# An antibody Fv against nicotinate ribosyltransferase

The binder, an antibody Fv, covers a largely acidic surface of nicotinate ribosyltransferase. Strands, loops and a helical stretch form this surface, with aromatic rings and lysines set among the carboxylates. The structures are computed, and every effect on binding is a prediction model's judgment of the interface, not a measurement.

Target sequence, possibly a single domain: MSDQVFIGHDYFNAWYVDGALKESAKPDYLNIETLMTVFPDADVYWMDDDMYDELLNGDDYPVDLRDVPLDRMRKIQ

Starting design: VH: EVQLLESGGGLVQPGGSLRLSCAASGFTSSLNPLSWVRQAPGKGLEWVSAILGSGDFTYYADSVKGRFTISRDNSKNTLYLQMNSLRAEDTAVYYCAKVSRRGGSFLFWGQGTLVTVSS VL: DIVMTQSPDSLAVSLGERATINCKSSQSLVLQNSQKNALAWYQQKPGQPPKLLIYWASTRASGVPDRFSGSGSGTDFTLTISSLQAEDVAVYYCQQYLFTPLTFGQGTKVEIK

Modelled complex:
């Protein structure tokens, strides 16, 4: 069973599988609600603008989920 | 710096096929979605297709579904559009486009490649 | 599909005067979680690709002059050029990016009067 973690934001969402970044895309391409339907047991977090800017300071989402400060984000599932 | 360069346009008869390429640089291909947007001569912009970073997820406008196939080769940082069963209404300049990390909209565009479908 | 309708189709404005372009969407463009509006404006000159001016309805892209501003919410949006310059002669497009298929307005041509 693969562990699924979704991170939501207005600009780009991220999808982690077994701790590794699988996809990152804008919400209309990578829709969190659709993914939650497919993976109802997945953990889902939401980032505000300040956290997004801090995390993606000129770069992409971290490849390794361990580099994502989940404890500073709002958990919505 | 992000650079996008399309190629493969040309003249083709109705019912024919053509494959467009977009050479990309300045970003990590496997982490970034890419899109095709077209513009018929003297007309407005039309979104055609998108593909996510992994290449596993694809999206198409209804006008091209079943006829066009988007793909990518992340080892070459290259985006493709395979166009089959071409029609006169597919005549357009085809742009490769990318959103910024701020998302939502197309910040980066290639110069476009012209596809003409004519008998 | 979300239909984007611009008005006017063309607009002639004297140098230094205000140009106003309207865009209406057939559905609300408001994101439920953030209340931002998924609406962009582009400028396109002949023989060139589109250039992003505004995203999220009102945020200017990097390097875009202050005379360009976007406003509105829901279904009604406006691009304003506060003091038209010669280099602003172009076709302007609005675009929604709330749902696929992504759709553009038909364009508004802006000319010097």
């Amino acid at each position: 069973m693969s562990d699924q973690v979704f991170i939501g934001h207005d600009y780009f969402n991220a999808w982690y599988v077994d701790g590794a970044l699988k996809e990152s895309a804008k919400p209309d391409y990578l829709n969190i609600e659709t993914l939650m339907t497919v993976f109802p047991d997945a953990d889902v977090y939401w980032m505000d603008d300040d956290m997004y800017d801090e995390l993606l300071n000129g770069d992409d989402y971290p490849v390794d989920l361990r580099d994502v400060p989940l404890d500073r984000m709002r958990k919505i599932q | 710096e992000v650079q996008l360069l399309e190629s493969g346009g040309g003249l083709v008869q109705p019912g024919g096929s053509l494959r467009l390429s977009c050479a990309a640089s300045g970003f990590t291909s496997s982490l970034n979605p890419l899109s095709w947007v077209r513009q018929a001569p003297g007309k407005g912009l039309e979104w055609v297709s998108a593909i996510l970073g992994s290449g596993d997820f694809t999206y198409y406008a209804d006008s091209v579904k079943g006829r066009f196939t988007i793909s990518r080769d992340n080892s070459k940082n290259t985006l493709y559009l395979q166009m089959n069963s071409l029609r006169a209404e597919d005549t357009a300049v085809y742009y490769c486009a990318k959103v910024s990390r701020r998302g939502g909209s197309f910040l980066f565009w290639g110069q476009g490649t012209l596809v003409t479908v004519s008998s | 599909d979300i239909v984007m309708t611009q008005s006017p189709d063309s607009l002639a404005v004297s140098l230094g005067e205000r140009a106003t372009i309207n865009c209406k969407s057939s559905q609300s463009l408001v994101l439920q979680n953030s209340q931002k509006n998924a609406l962009a404006w582009y400028q396109q000159k002949p023989g060139q690709p589109p250039k992003l001016l505004i995203y999220w309805a009102s945020t200017r892209a990097s390097g875009v002059p202050d005379r360009f501003s976007g406003s509105g919410s829901g279904t009604d949006f406006t691009l304003t050029i506060s003091s038209l310059q010669a280099e602003d002669v172009a076709v302007y497009y609005c675009q929604q990016y709330l749902f696929t298929p992504l759709t553009f307005g038909q364009g508004t041509k802006v000319e010097i009067k």

Numbering is sequential along each chain. Binder residues are marked heavy or light, and unmarked residues belong to the target. Each round applies several swaps to the parent, the best design so far, and is compared with it.

## CDR-H3 and the contacts around it

Round 1 combines heavy G53A, heavy R101P, light N33Y and light L102E, and is predicted to strengthen binding greatly. Heavy A53 forms a backbone hydrogen bond to E23, which glycine hardly reached. In CDR-H3, heavy P101 gives up arginine's hydrogen bond to the L56 backbone but keeps the bond to Y52 and rests against F12, L56 and D59. Light Y33 retains the W46 contact and adds packing and a backbone hydrogen bond at D10. Light E102 trades leucine's packing on Y29 for a salt bridge with K26.

A compact ring among hydrophobic residues and an acid beside a lysine both make chemical sense, although no swap can be credited alone. This design becomes the parent.

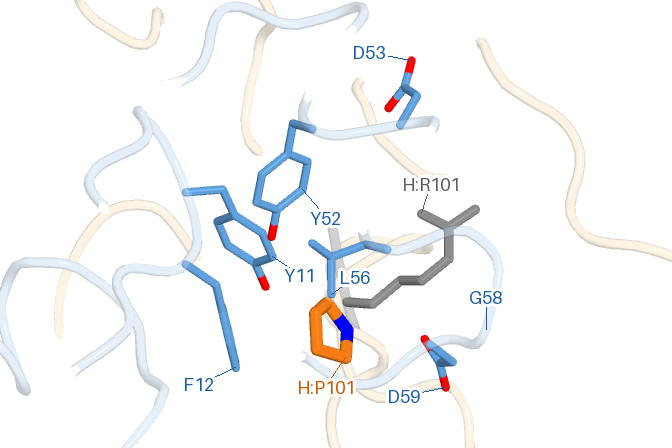
Heavy R101P near target F12, Y52, L56 and D59, with the old side chain in gray, the new one in orange and target residues in blue. The close-ups each come from a single predicted structure, whose polar contacts are dashed; the text goes by what most predictions agree on, which may be fewer bonds.

## CDR-H1 and its companions

Round 2 introduces heavy L31Y, heavy R102K and light T100V, and computed binding goes down. Heavy Y31 touches L21 and V63 as leucine does, but loses the backbone hydrogen bond to S24. Heavy K102 bonds to N57 and drops the backbone bond to D59. Light V100, lacking threonine's hydroxyl, cannot keep the side-chain hydrogen bonds to D28 and Y29. These lost polar contacts may explain the decline, and the parent stays.

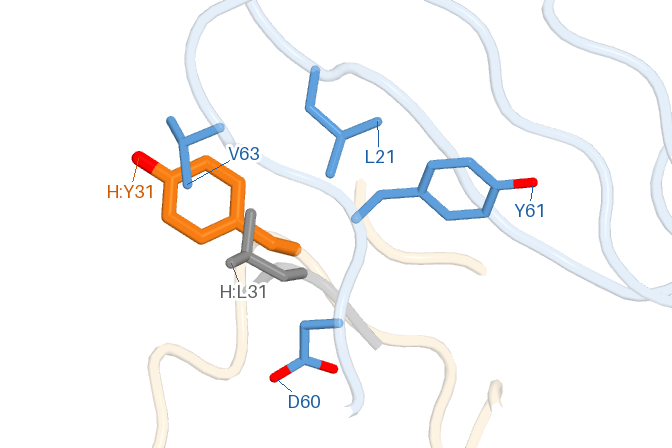
Heavy L31Y with target L21, D60, Y61 and V63.

In round 3, heavy L31Y is paired with heavy S35Y, which together are predicted to impair binding. Heavy Y35 reaches Y29, where the parent's serine has no steady contact, but heavy Y31 again loses the S24 bond. The repeat casts suspicion on tyrosine at heavy 31 without isolating it. Neither swap is kept.

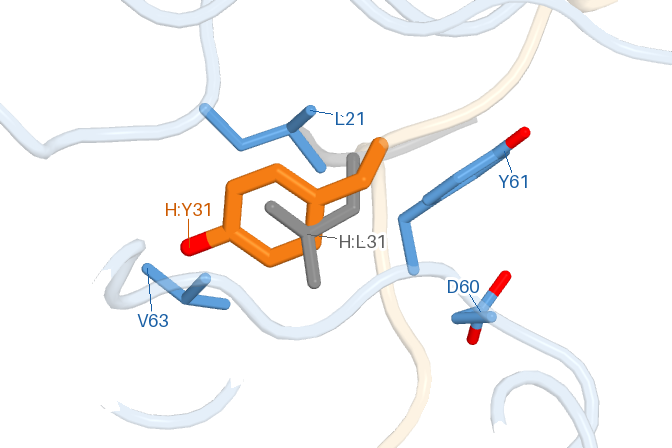
Heavy L31Y beside target L21, D60, Y61 and V63.

## The D10 and Y11 loop

With light Y33R, light W56Y and light Y97F in round 4, predicted affinity falls. Light R33 preserves the D10 and W46 contacts but brings a positive charge close to R74. Light Y56 still lies against Y11, whereas light F97 loses both its Y11 packing and its backbone bond to K26. Heavy G104 also stops bonding to Y11. A looser hold on this tyrosine is one plausible cause, and the parent is retained.

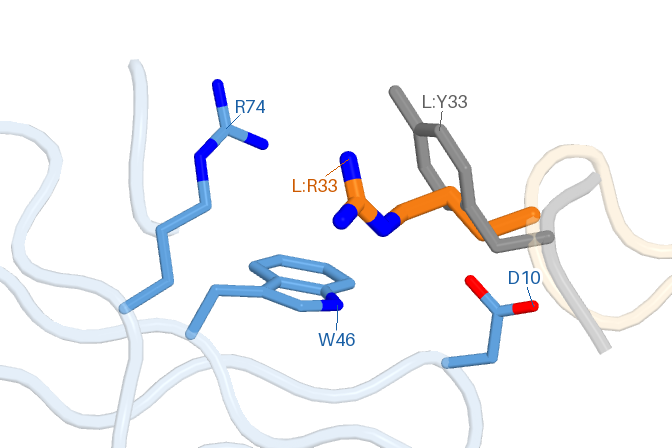
Light Y33R with target D10, W46 and R74.

Round 5 tests heavy Y59R with light S34T, and the pair is predicted to be deleterious. Light T34 keeps serine's hydrogen bonds to D10 and adds packing against D10 and D49. Heavy R59 gains a salt bridge with D28 and shifts its hydrogen bond from the Y29 backbone to that of D28. Nearby in CDR-H2, heavy D56 loses its salt bridge with K22 and heavy F57 leaves W15. The new ion pair apparently does not make up for these losses, and the design is set aside.

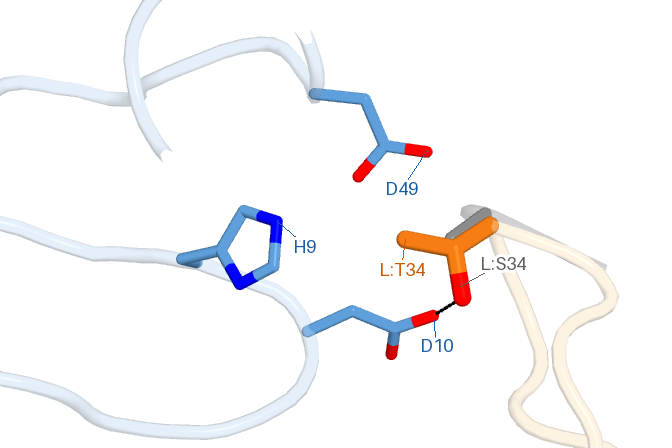
Light S34T with target H9, D10 and D49.

## The heavy chain along the E23 strand

Heavy L31G and heavy P101I, in round 6, are predicted to weaken binding. Glycine keeps the S24 backbone bond but has no side chain to cover L21 and V63. Heavy I101 reaches further than proline, adding contacts with D60 and Y61 and a backbone bond to D59. Meanwhile heavy L52 and heavy Y59 lose interactions with Y29, and heavy F57 with W15. Gains at CDR-H3 thus seem outweighed by losses at the other heavy loops, and the parent stands.

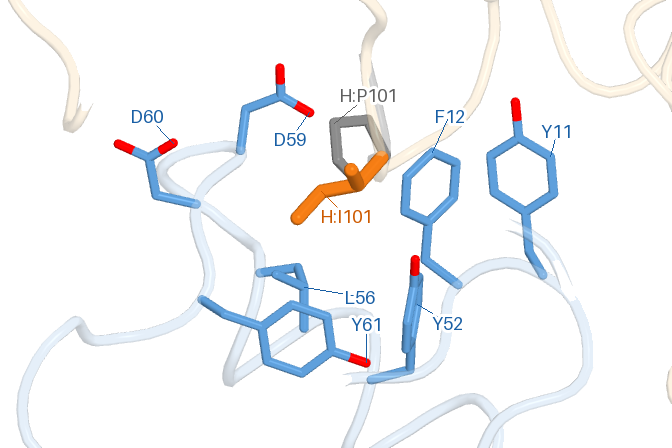
Heavy P101I with target F12, Y52, L56, D59, D60 and Y61.

Round 7 brings heavy L52Y and heavy S105T, and computed binding drops sharply. Heavy L52 spans E23, A25 and Y29, but tyrosine retains only A25, and the salt bridge from heavy D56 to K22 disappears. Heavy 105 merely grazes Y11 as either serine or threonine. The contacts suggest a poor fit for the ring at heavy 52, and both swaps are dropped.

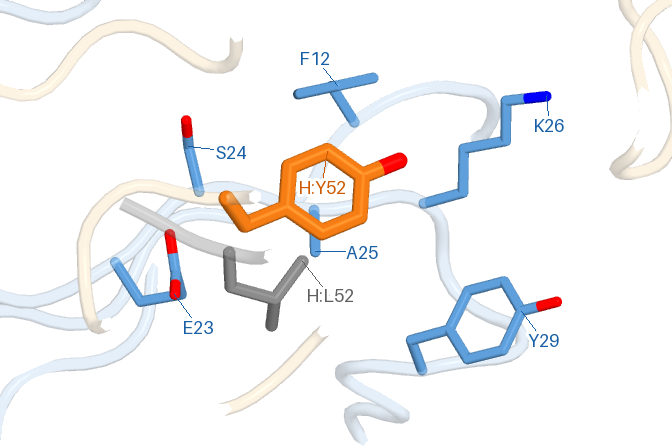
Heavy L52Y with target E23, A25 and Y29.

## Light-chain loops and CDR-H2

Round 8 combines heavy S105R, light Q32D, light Y33F and light E102Q, and is predicted to impair binding severely. The variant cannot be placed reliably on the target, so its contacts are unknown. In the parent, light Q32 bonds through its backbone to D10, where an aspartate could be repelled. Neutral glutamine at light 102 also cannot form the K26 salt bridge. These explanations remain conjecture, and the parent is unchanged.

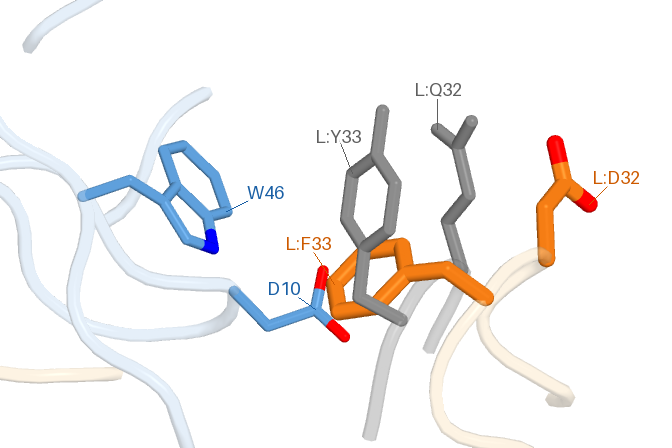
Light Y33F and light Q32D with target D10 and W46, the variant laid onto the parent's pose.

For heavy L52I with heavy V99T in round 9, predicted affinity falls steeply. Isoleucine holds E23 and Y29 but loses A25, and heavy F57 again leaves W15. The more polar heavy T99 only brushes F12, which valine packs against. Isoleucine is the same size as leucine but branches nearer the backbone, so shape may matter at heavy 52. Neither swap carries forward.

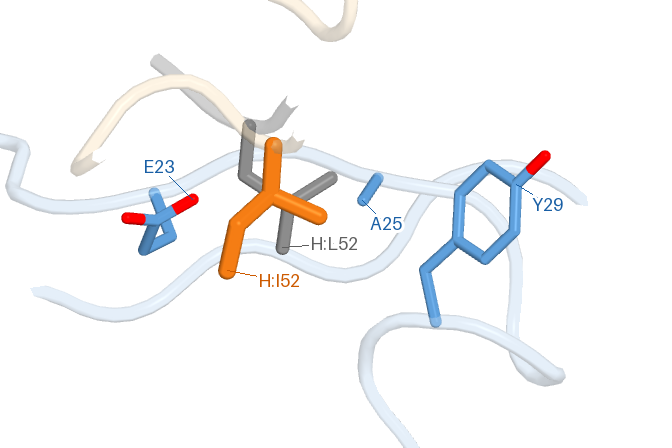
Heavy L52I with target E23, A25 and Y29.

Round 10 makes the swaps heavy R102M, light Q32M and light S34R, and computed binding goes down. Light R34 reaches D49 and forms a salt bridge with D53, but gives up serine's side-chain bond to D10. Light M32 keeps the backbone bond to D10. Heavy M102 touches D59 while losing arginine's packing on L56 and N57 and its backbone bond to D59. The new salt bridge does not appear to offset these losses, so the parent remains.

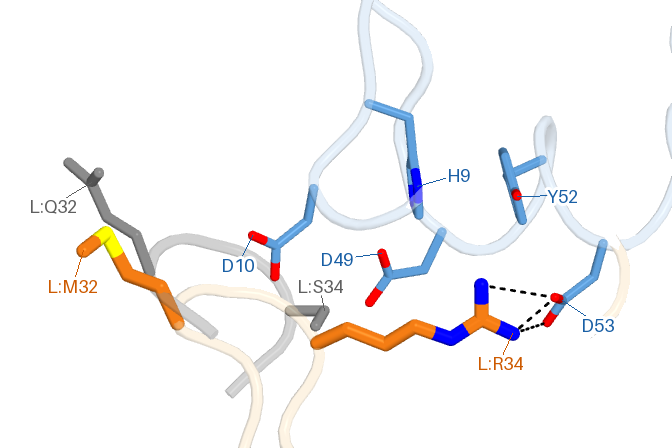
Light S34R and light Q32M with target D10, D49 and D53.

Heavy L52V and light Q32A make up round 11 and are predicted to weaken binding markedly. The shorter valine reaches only E23, leaving A25 and Y29, while CDR-H2 also loses its K22 salt bridge and W15 packing. Light A32 no longer bonds to D10. Too little reach at heavy 52 is a likely contributor, and the variant is discarded.

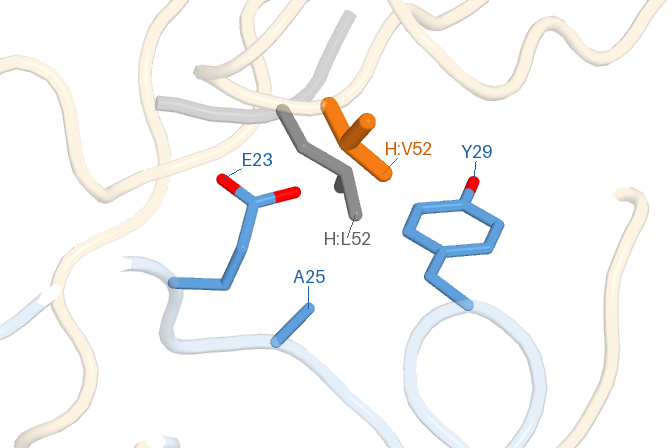
Heavy L52V with target E23, A25 and Y29.

Round 12 pairs heavy L52F with light Y33R, a combination predicted to be strongly deleterious. Phenylalanine covers A25 and Y29 but not E23, and the K22 and W15 contacts are lost again. Light R33 keeps the D10 and W46 contacts. No replacement at heavy 52 is tested alone, yet each loses part of leucine's footprint, which suggests that leucine fits this site closely. The parent is kept.

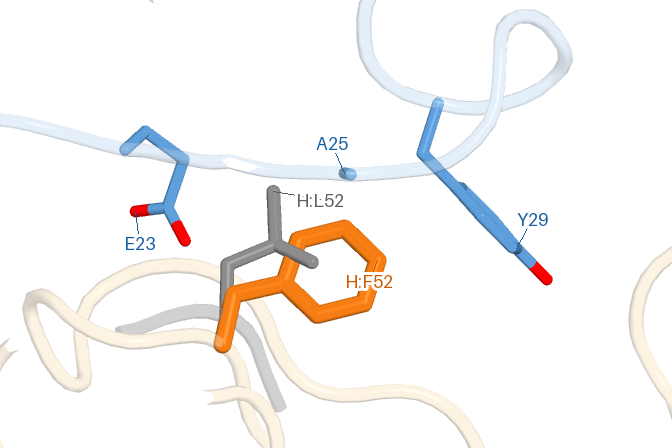
Heavy L52F with target E23, A25 and Y29.

Round 13 applies heavy D56N, heavy Y59F and light E102R, and predicted affinity falls a long way. No dependable model of the complex emerges. Judging from the parent, heavy N56 removes the charge that pairs with K22, heavy F59 lacks the hydroxyl that bonds to the Y29 backbone, and light R102 puts a positive charge beside K26. Any of these could contribute, and none is adopted.

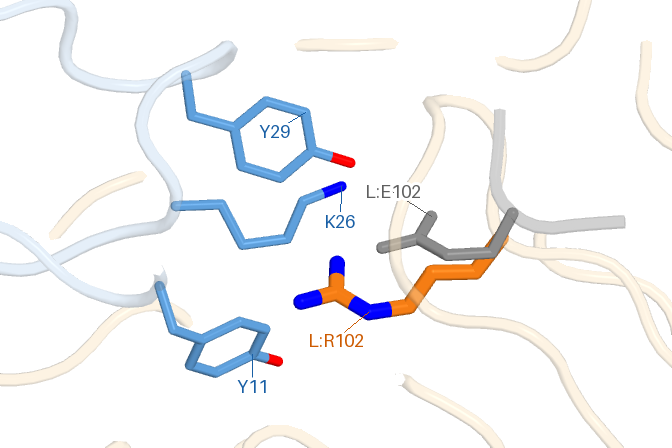
Light E102R with target Y11, K26 and Y29.

## Around Y11, K26 and Y29

In round 14, heavy S35Y, heavy S100W and light L31Y are predicted to improve binding. Heavy Y35 packs against Y29, which also gains a hydrogen bond from framework residue heavy W47. Light Y31 extends leucine's D10 contact to Y11, and heavy W100 keeps serine's hydrogen bond to D59. Heavy G104 moves its backbone bond from Y11 to K26, while heavy K98 loses a salt bridge with D59.

Added ring packing at the target's tyrosines is a plausible source of the gain. Heavy S35Y also appears in round 3, so the outcome depends on the swaps that accompany it. This design becomes the parent.

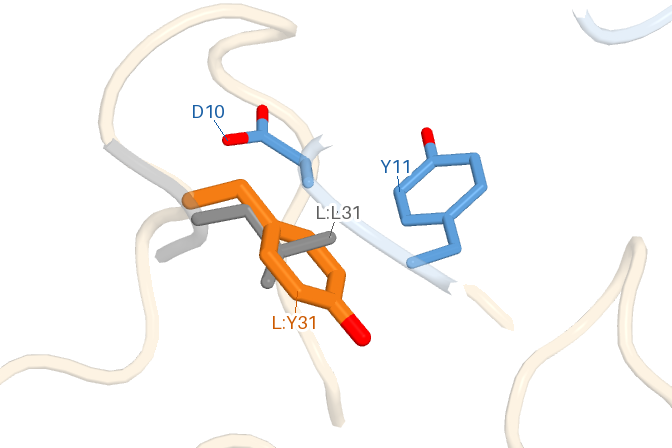
Light L31Y with target D10 and Y11.

Round 15 tries heavy P101I with light Q32H, and computed binding declines. Isoleucine adds L56 packing and a backbone bond to D59, while light 32 remains at the fringe of D10. Elsewhere, heavy P33 leaves A25, heavy V99 leaves K26 and heavy W47 loses its bond to Y29. As in round 6, local gains come with losses further away, perhaps because proline helps set the shape of CDR-H3. The parent stays.

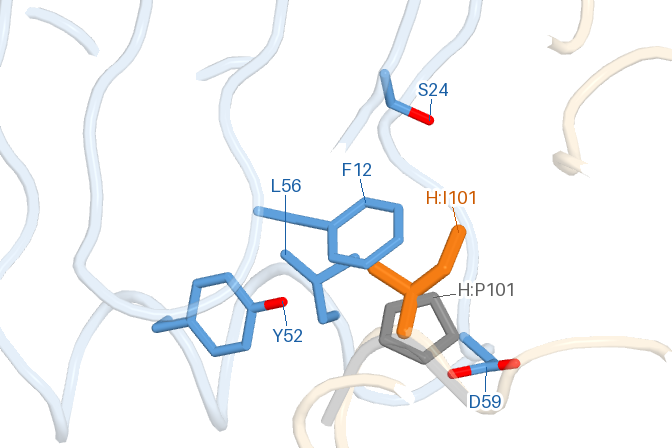
Heavy P101I with target F12, Y52, L56 and D59.

Heavy Y35K, heavy S54P, light S34D and light L98I follow in round 16 and are predicted to impair binding greatly. The model finds no trustworthy placement, so only the parent offers clues. Lysine removes the ring at heavy 35 that meets Y29. Proline lacks the amide hydrogen and hydroxyl available to heavy S54 for bonding to E23, and light D34 would face the acidic D10. All are left behind.

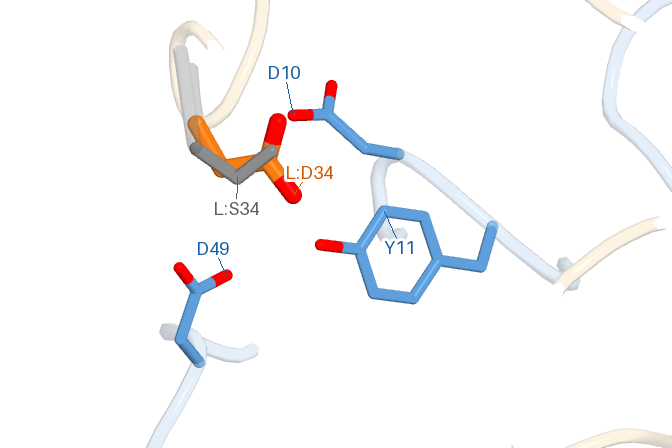
Light S34D with target D10, Y11 and D49, the variant laid onto the parent's pose.

Round 17 combines heavy Y35H, heavy Y59V, heavy G104T and light T100V, and computed binding goes down substantially. Heavy H35 still meets Y29, but heavy V59 loses tyrosine's packing and hydrogen bond there. Light V100 loses the backbone bond to D28. Heavy T104 keeps the K26 bond and touches Y11, while light Y31 leaves Y11. A thinner set of contacts around D28 and Y29 probably contributes, and the parent is retained.

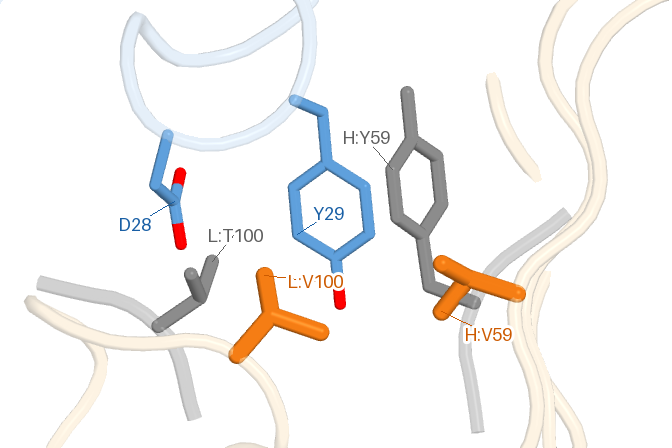
Light T100V and heavy Y59V with target D28 and Y29.

With heavy V99D and light S34T in round 18, predicted affinity rises. Heavy D99 preserves valine's packing on F12 and K26 and adds a salt bridge with K26, which light E102 also engages. Light T34 keeps the hydrogen bonds to D10 and Y11 and adds packing on D10 and D49, although light T100 loses packing on D28 and Y29. Light S34T also features in round 5, where computed binding falls, so the salt bridge is an attractive but unproven explanation. Both swaps are kept.

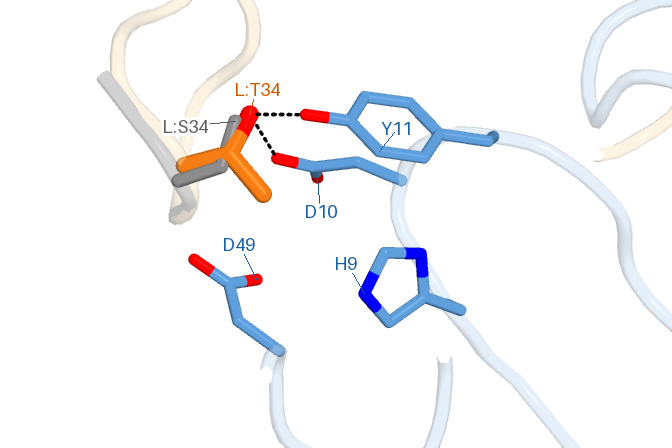
Light S34T with target H9, D10, Y11 and D49.

## The whole interface

The round 18 design is the best overall, with a confidently modelled interface and far stronger predicted binding than the start. It carries heavy S35Y, G53A, V99D, S100W and R101P, and light L31Y, N33Y, S34T and L102E.

Final design: VH: EVQLLESGGGLVQPGGSLRLSCAASGFTSSLNPLYWVRQAPGKGLEWVSAILASGDFTYYADSVKGRFTISRDNSKNTLYLQMNSLRAEDTAVYYCAKDWPRGGSFLFWGQGTLVTVSS VL: DIVMTQSPDSLAVSLGERATINCKSSQSLVYQYTQKNALAWYQQKPGQPPKLLIYWASTRASGVPDRFSGSGSGTDFTLTISSLQAEDVAVYYCQQYLFTPETFGQGTKVEIK

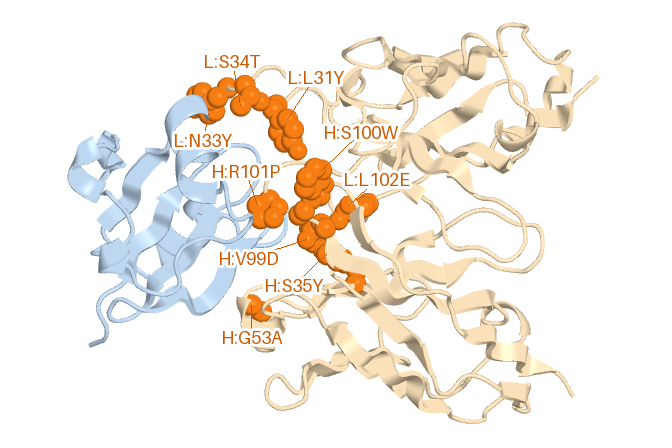
The final complex, with the target in pale blue, the binder in pale orange and side chains that differ from the start as orange spheres.

## What the target asks of a binder

The predictions favor acids at heavy 99 and light 102 around K26, and at heavy 56 beside K22. They favor enclosing Y29 with heavy Y35, heavy W47 and heavy Y59, and keeping leucine at heavy 52 to span E23, A25 and Y29. Heavy A53 and heavy S54 supply hydrogen bonds to E23, as light T100 does to D28. Leucine at heavy 31 and proline at heavy 101 suit the hydrophobic spots near V63 and F12. At D10 and Y11, the preferred arrangement is tyrosine at light 31 and 33 with a small hydroxyl side chain at light 34.

Because swaps come in groups, the cautions are inferences. The predictions disfavor aromatic or beta-branched residues at heavy 52, loss of tyrosine at heavy 59, acids facing D10 and a positive charge facing K26. Although the surface is acidic, every design that introduces an arginine has lower predicted affinity than its parent, even when a new salt bridge forms.